Engineer: The target is an AprI/Inh family metalloprotease inhibitor from the Pseudomonas chlororaphis group: MTPHTLSCKTATWLLATLTIFYGALTMASSLRLADPSELVGHWQLQQAADPANGCTLDLLQNAALGDGAECLSKWIGEAAVGWFPEPDGIAITGREGSKVIFFSRQKDGLYEARLKSDGLIVLQRAAN

The starting binder is a nanobody: EVQLVESGGGLVQAGGSLRLSCVASGITSSLLVMAWYRQPPGNERDWVATILGGIIYYADSVKGRFTVSRDNAKNTLYLQMNSLEPEDTATYYCWDAAAEIWGQGTLVTVSS

Predicted complex (target, then binder):
Amino acid sequence: MTPHTLSCKTATWLLATLTIFYGALTMASSLRLADPSELVGHWQLQQAADPANGCTLDLLQNAALGDGAECLSKWIGEAAVGWFPEPDGIAITGREGSKVIFFSRQKDGLYEARLKSDGLIVLQRAAN
Amino acid sequence: EVQLVESGGGLVQAGGSLRLSCVASGITSSLLVMAWYRQPPGNERDWVATILGGIIYYADSVKGRFTVSRDNAKNTLYLQMNSLEPEDTATYYCWDAAAEIWGQGTLVTVSS
Repeated sequence: MTPHTLSCKTATWLLATLTIFYGALTMASSLRLADPSELVGHWQLQQAADPANGCTLDLLQNAALGDGAECLSKWIGEAAVGWFPEPDGIAITGREGSKVIFFSRQKDGLYEARLKSDGLIVLQRAAN
Repeated sequence: EVQLVESGGGLVQAGGSLRLSCVASGITSSLLVMAWYRQPPGNERDWVATILGGIIYYADSVKGRFTVSRDNAKNTLYLQMNSLEPEDTATYYCWDAAAEIWGQGTLVTVSS
């Protein structure tokens, strides 16, 4: 009447699953909410296809979009008028305050979004 | 200030290959977004490919024939061009997004 070795194998499985969960938690903790003052200013707005024909996009202190709002509006096919920071990115808002596109943070000063056409657009700090 | 210099252009027969180089010099702040363009004789400048971080995007006309790579230690962007066709004849330009500058270009001629 010998007990099985189930307890040893189950302990091994529990340790493996804990390792997986720790890895996932570490990735999730890399998300951060940027302060608006970090984002205010002049940005370059470019499509990955043909990036030299992009625009400047101004993020204003009052949460409005400045220069380049019409350019972005044309690309997304609806009005882009405002912005606010979100965890891991920047939300762009329309005339009624709804989110119309989201720029995901890739690193400080570099954000990406996908158009409905599946085209990639980039928001990058201007050199000056 | 950043400067871009392209090289590696020349005369090649259809079906041949060339590798272009774009060397960045001066104060290079990031080089995160760079692109290759080309201008066929008598035509407008056309987009060829973009490198964005680790992701590369190609125009449909070159997809599968052209490959972009980068050597960060040398600040050099490469364009490997295979299976060249006469319509690939153009002056090829390198462009940097952060500095908004163009290189001087390198001429590629593909004979039939």

Where do they meet?

Analyst: All structures and outcomes here are computed, not measured. Numbering is sequential along each chain, with no antibody scheme. The binder's Ala35, Tyr37, Trp47, Thr50, Trp95 and Trp102 surround a target loop running from Ala48 to Ala52. On the neighbouring strands, CDR1 meets target Lys107, CDR2 covers target Leu120 and Val122, and CDR3 hydrogen-bonds to target Gln44. Each step starts from the best design so far, the template.

Engineer: What do the replacements A35G and T50L do?

Analyst: They are predicted to be strongly deleterious. In the template, Ala35 and Thr50 rest against target Pro51, and Thr50 hydrogen-bonds to the backbone of target Ala48. The variant cannot be placed reliably, so its contacts are unknown and neither replacement can be singled out.

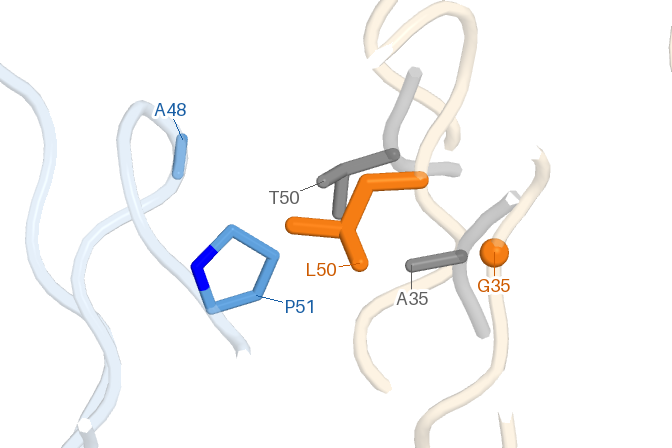
A35G and T50L near target Ala48 and Pro51, with old side chains gray, new ones orange and target residues blue. These views use one predicted model apiece and draw its polar contacts as dashes; the text counts only contacts that most of the models share.

Engineer: And A98G with E100I?

Analyst: That pair is predicted to be neutral. Position 98 is peripheral either way. Ile100 only grazes target Gln44, which loses its hydrogen bonds from binder Glu100 and the Ala97 backbone, suggesting that those bonds are dispensable.

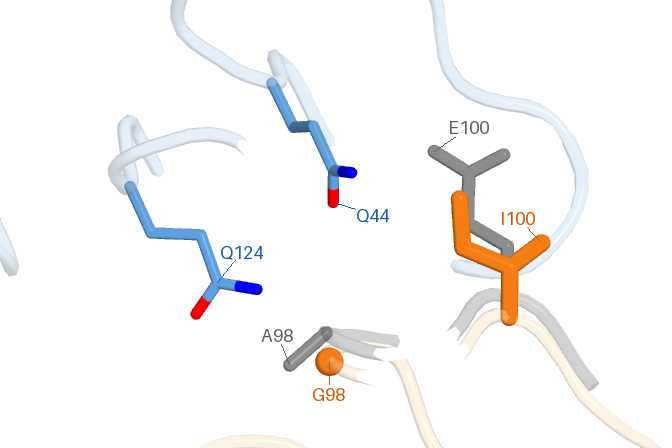
A98G and E100I near target Gln44 and Gln124.

Engineer: What about L32R?

Analyst: It is expected to hurt. Leu32 lies against target Lys107, whereas arginine finds no stable partner, and binder Ala97 loses its bond to target Gln44. A positive charge probably sits poorly beside the lysine.

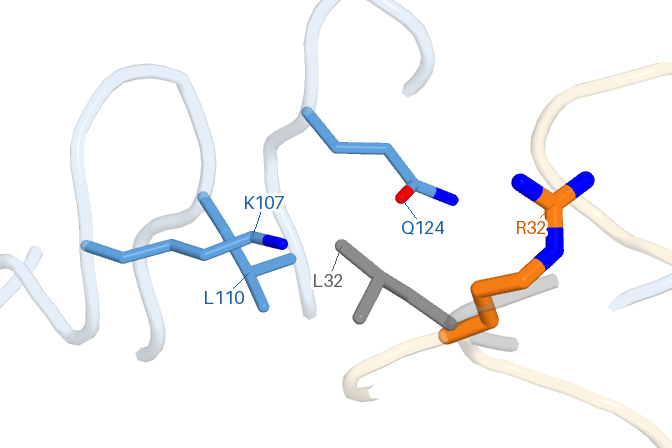
L32R with target Lys107, Leu110 and Gln124.

Engineer: How does A35N fare?

Analyst: The prediction is strongly deleterious, and no dependable pose emerges. Alanine's methyl group sits against target Pro51, where there may be no room for a larger, polar amide.

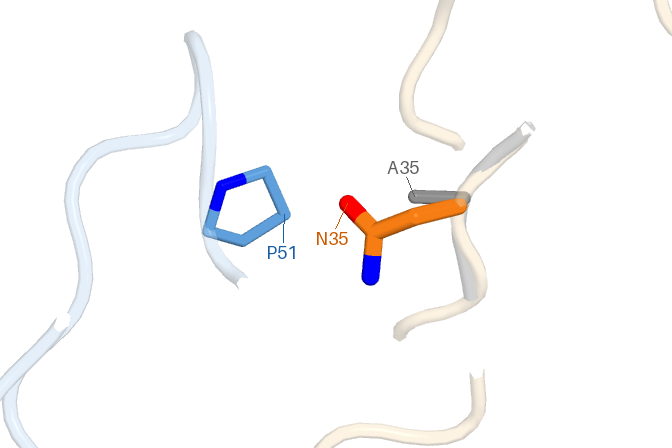
A35N laid onto the template's pose, beside target Pro51.

Engineer: What happens with L32Q and W95I?

Analyst: They are predicted to be neutral, so the template stays. Gln32 lets go of target Lys107, and Ile95 only skims target Ala52, where tryptophan also covers Pro51. The pose shifts: binder Tyr37 loses target Asp50 and binder Ala35 loses target Pro51. New contacts, from binder Trp47 to target Ala48 and binder Leu52 to target Gln46, may compensate.

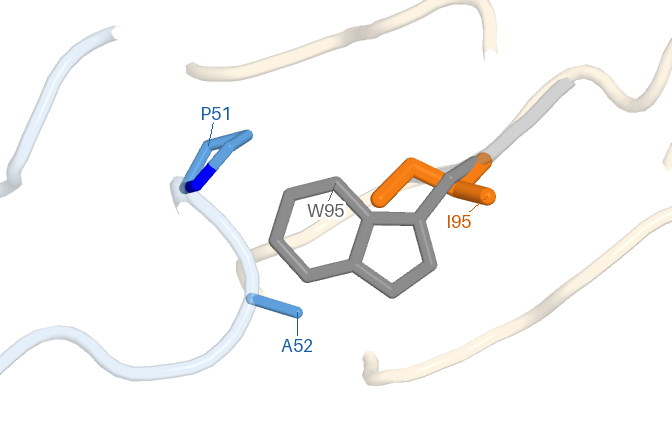
W95I near target Pro51 and Ala52, with the old binder laid onto the new pose.

Engineer: And V33F?

Analyst: This replacement is predicted to be beneficial and enters the template. Valine hardly reaches the target, while phenylalanine lies against its Gln46, Pro51 and Val122. The ring seems to fill space between loop and strands, outweighing the loss of binder Thr50's contact with target Pro51 and Ala97's bond to target Gln44.

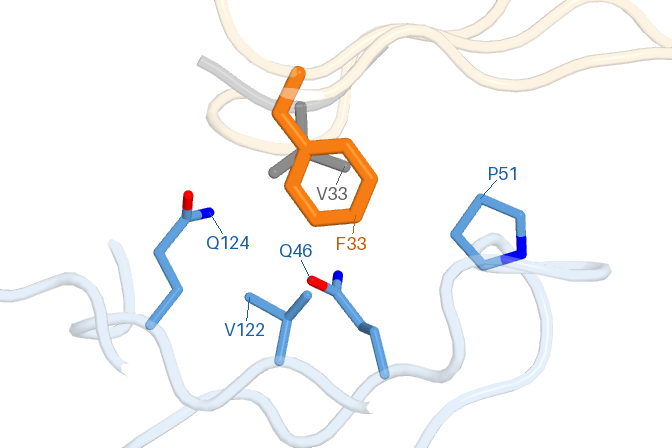
V33F among target Gln46, Pro51, Val122 and Gln124.

Engineer: What comes of G53L with A98Y?

Analyst: They are expected to help, and both carry forward. The small original residues offer little contact, but Leu53 reaches target Gln106 and Tyr98 leans on target Gln124 and Ala127. The binder's Ala97 backbone also gains a hydrogen bond to target Gln46. Broader coverage is a plausible cause, though the credit cannot be divided.

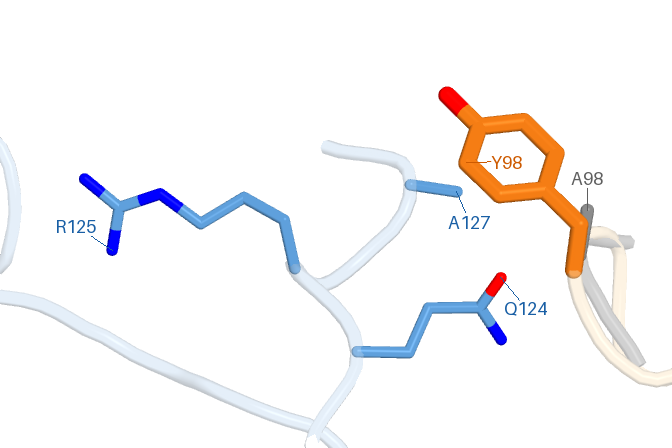
A98Y beside target Gln124, Arg125 and Ala127.

Engineer: The next step is Y57F with E100L.

Analyst: It is predicted to be beneficial and becomes the template. Phe57 keeps tyrosine's contacts with target Ala48 and Leu120, and Leu100 stays against target Gln44. Binder Ala97 adds a backbone hydrogen bond to target Gln124, while binder Trp95 leaves target Pro51. Both replacements remove polar groups, which may make these positions easier to bury.

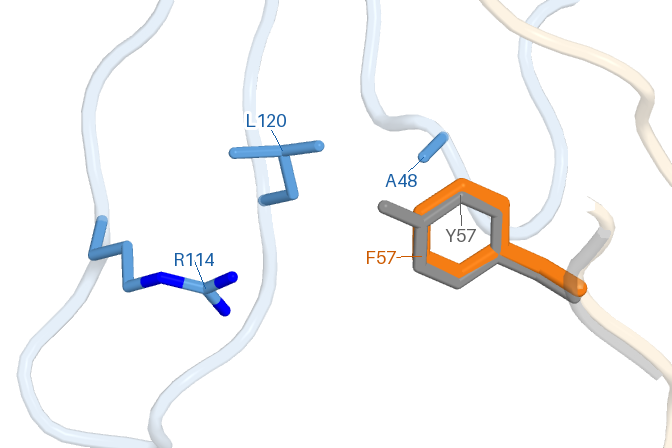
Y57F with target Ala48, Arg114 and Leu120.

Engineer: What about F57D and A97D?

Analyst: They are expected to hurt badly. Asp57 gives up the ring's contacts with target Ala48 and Leu120. Asp97 hydrogen-bonds to target Gln46 and Gln124 in place of the backbone bonds, and binder Phe33 gains contact with that Gln124. These apparently cannot offset uncovering a nonpolar patch and bringing charges into the interface.

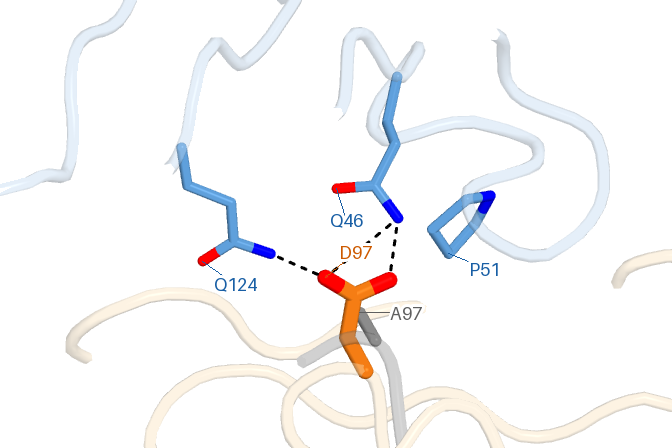
A97D near target Gln46, Pro51 and Gln124.

Engineer: How does F33H compare?

Analyst: Histidine is predicted to be deleterious. It retains target Val122 and hydrogen-bonds to target Gln124, but no longer covers Gln46 or Pro51. Although binder Trp95 and Tyr98 gain contacts, the site appears to prefer the larger, nonpolar ring.

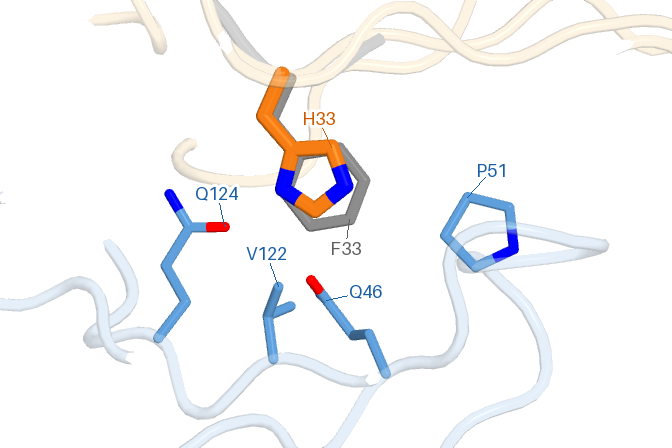
F33H among target Gln46, Pro51, Val122 and Gln124.

Engineer: And L32I?

Analyst: The prediction is neutral, and leucine stays. Isoleucine merely brushes target Lys107, so close contact there seems unimportant. That supports charge as the trouble with arginine.

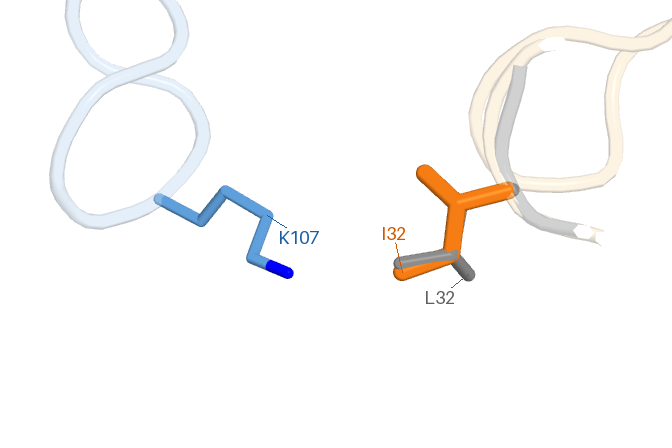
L32I beside target Lys107.

Engineer: What do L52I and Y98I do together?

Analyst: They are expected to hurt. Ile52 holds target Val122 but loses Leu120, and Ile98 keeps only a trace of tyrosine's contact with target Gln124 and none with Ala127. Isoleucine branches close to the backbone and may lack the reach needed at either position.

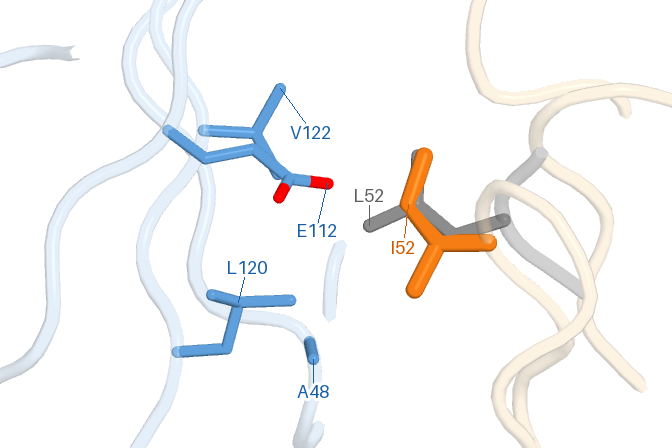
L52I with target Ala48, Glu112, Leu120 and Val122.

Engineer: And F33Q with A97E?

Analyst: This step is predicted to be strongly deleterious. It removes the ring covering target Gln46, Pro51 and Val122, and adds a charge where the binder backbone meets target Gln46 and Gln124. Either could matter, but there is no trustworthy pose to show how.

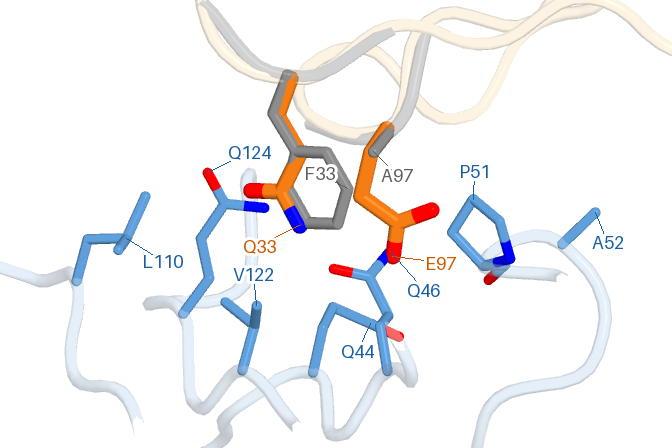
F33Q and A97E laid onto the template's pose, near target Gln46, Pro51, Val122 and Gln124.

Engineer: What about F33L?

Analyst: Leucine is expected to hurt. It keeps target Pro51 but misses Gln46 and Val122, and binder Ala97 loses its backbone hydrogen bonds. Gains at binder Trp95, Tyr98 and Leu100 do not make up the difference. Taken with histidine, this suggests that position 33 needs size as well as nonpolar character.

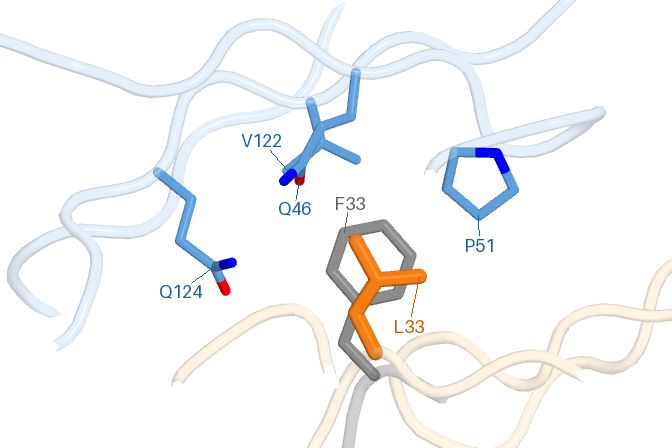
F33L among target Gln46, Pro51, Val122 and Gln124.

Engineer: How do A97S and Y98F fare?

Analyst: They are predicted to be neutral and are not kept. Ser97 preserves the bonds to target Gln46 and Gln124, which come from the backbone. Phe98 sits more loosely than tyrosine on target Gln124 and Ala127, while binder Trp95 regains target Pro51.

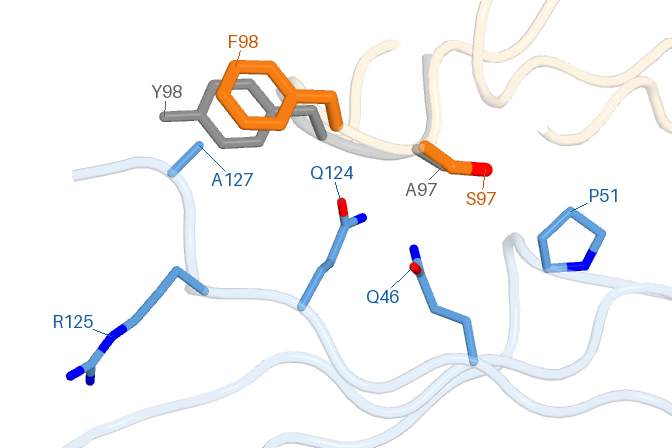
A97S and Y98F with target Gln46, Pro51, Gln124, Arg125 and Ala127.

Engineer: What happens with L53G and F57Y?

Analyst: Restoring these two starting residues is expected to hurt severely. Gly53 has no side chain to reach target Gln106, and Tyr57 keeps target Ala48 but loses Leu120. Binder Leu52 also slips off target Val122, and binder Tyr98 exchanges target Ala127 for Leu110. CDR2's reduced coverage of the strands is a likely cause, though the two effects cannot be separated.

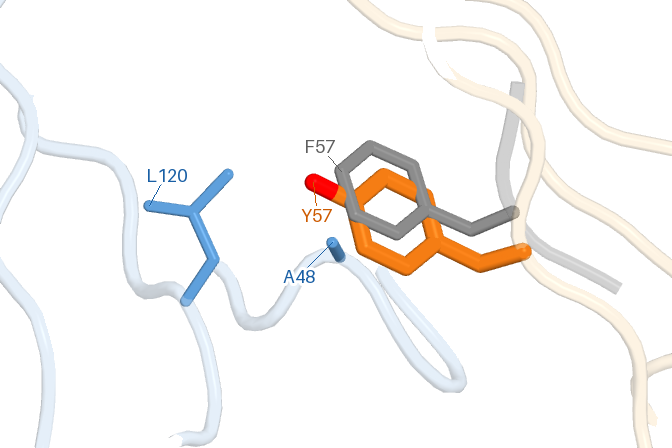
F57Y beside target Ala48 and Leu120.

Engineer: What follows from I55R with Y98R?

Analyst: The pair is expected neither to help nor to hurt. Ile55 has no lasting partner, whereas Arg55 forms a salt bridge with target Glu112. Arg98 trades tyrosine's close fit for glancing contacts along target Gln124 to Ala127. Gain and loss may cancel, or both may be small.

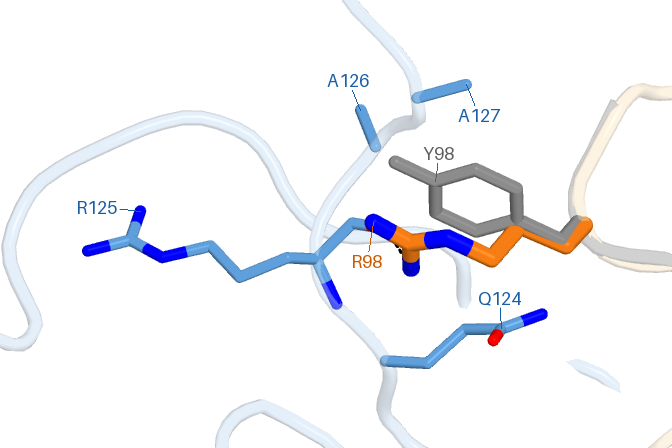
Y98R beside target Gln124, Arg125, Ala126 and Ala127.

Engineer: And I55K with A99N?

Analyst: Again the prediction is neutral, leaving the template unchanged. Lys55 also pairs with target Glu112, and Asn99 grazes target Ala127, where alanine has no regular contact. A salt bridge at the rim may do little more than repay the cost of shedding water.

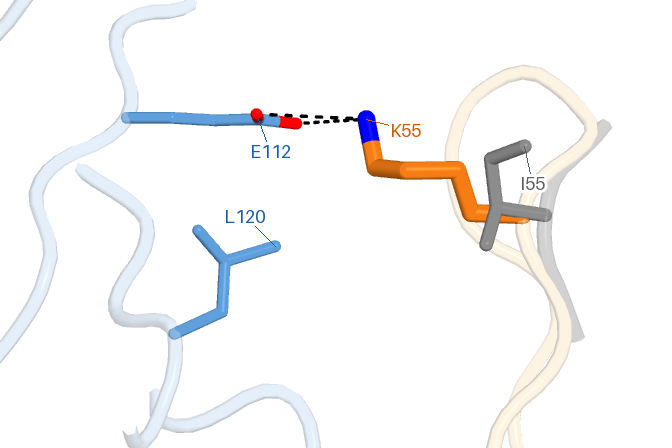
I55K near target Glu112 and Leu120.

Engineer: What about L53D and F57K?

Analyst: They are predicted to be strongly deleterious. Asp53 loses leucine's contact with target Gln106. Lys57 abandons target Ala48 and Leu120 and brings its positive charge close to target Arg114, probably adding repulsion to the lost contacts.

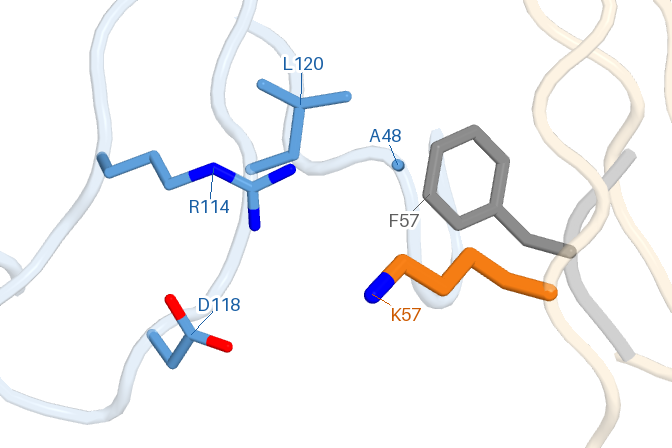
F57K with target Ala48, Arg114, Asp118 and Leu120.

Engineer: Which design comes out best overall?

Analyst: The template carrying V33F, G53L, Y57F, A98Y and E100L, which has a confidently modelled interface and is predicted to be far better than the start: EVQLVESGGGLVQAGGSLRLSCVASGITSSLLFMAWYRQPPGNERDWVATILLGIIFYADSVKGRFTVSRDNAKNTLYLQMNSLEPEDTATYYCWDAYALIWGQGTLVTVSS

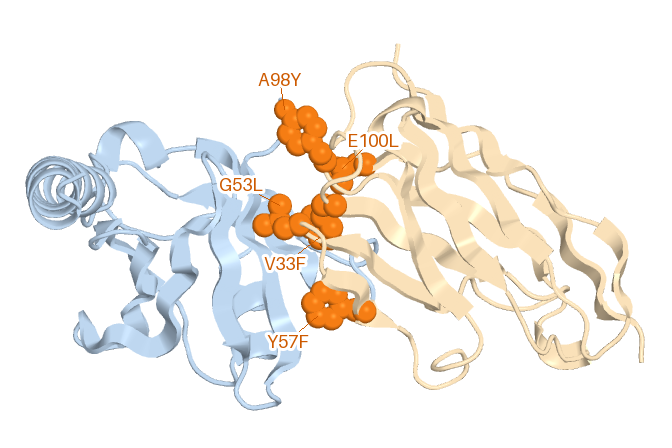
The final complex, with the target pale blue, the binder pale orange and side chains that differ from the start as orange spheres.

Engineer: So what does this target want from a binder?

Analyst: The predictions favor nonpolar side chains large enough to cover the target's strands, alongside a snug fit around its loop. The clearest case is binder Phe33, which spans target Gln46, Pro51 and Val122 and outperforms valine, histidine and leucine. Binder Leu52, Leu53, Phe57, Tyr98 and Leu100 extend that coverage, though their evidence comes from paired replacements.

At the target loop, the predictions favor keeping binder Ala35 small. The binder's Tyr37 and Thr50 supply hydrogen bonds there, and Trp47, Trp95 and Trp102 supply aromatic surface, but none is tested alone. Alanine or serine at binder position 97 preserves the backbone bonds to target Gln46 and Gln124.

On the binder, the things to avoid are asparagine at 35, arginine at 32, smaller or polar residues at 33 and, judging from paired steps, charges at 53, 57 and 97. Salt bridges to target Glu112 bring no evident gain, so the predictions favor shape and nonpolar coverage over added charge.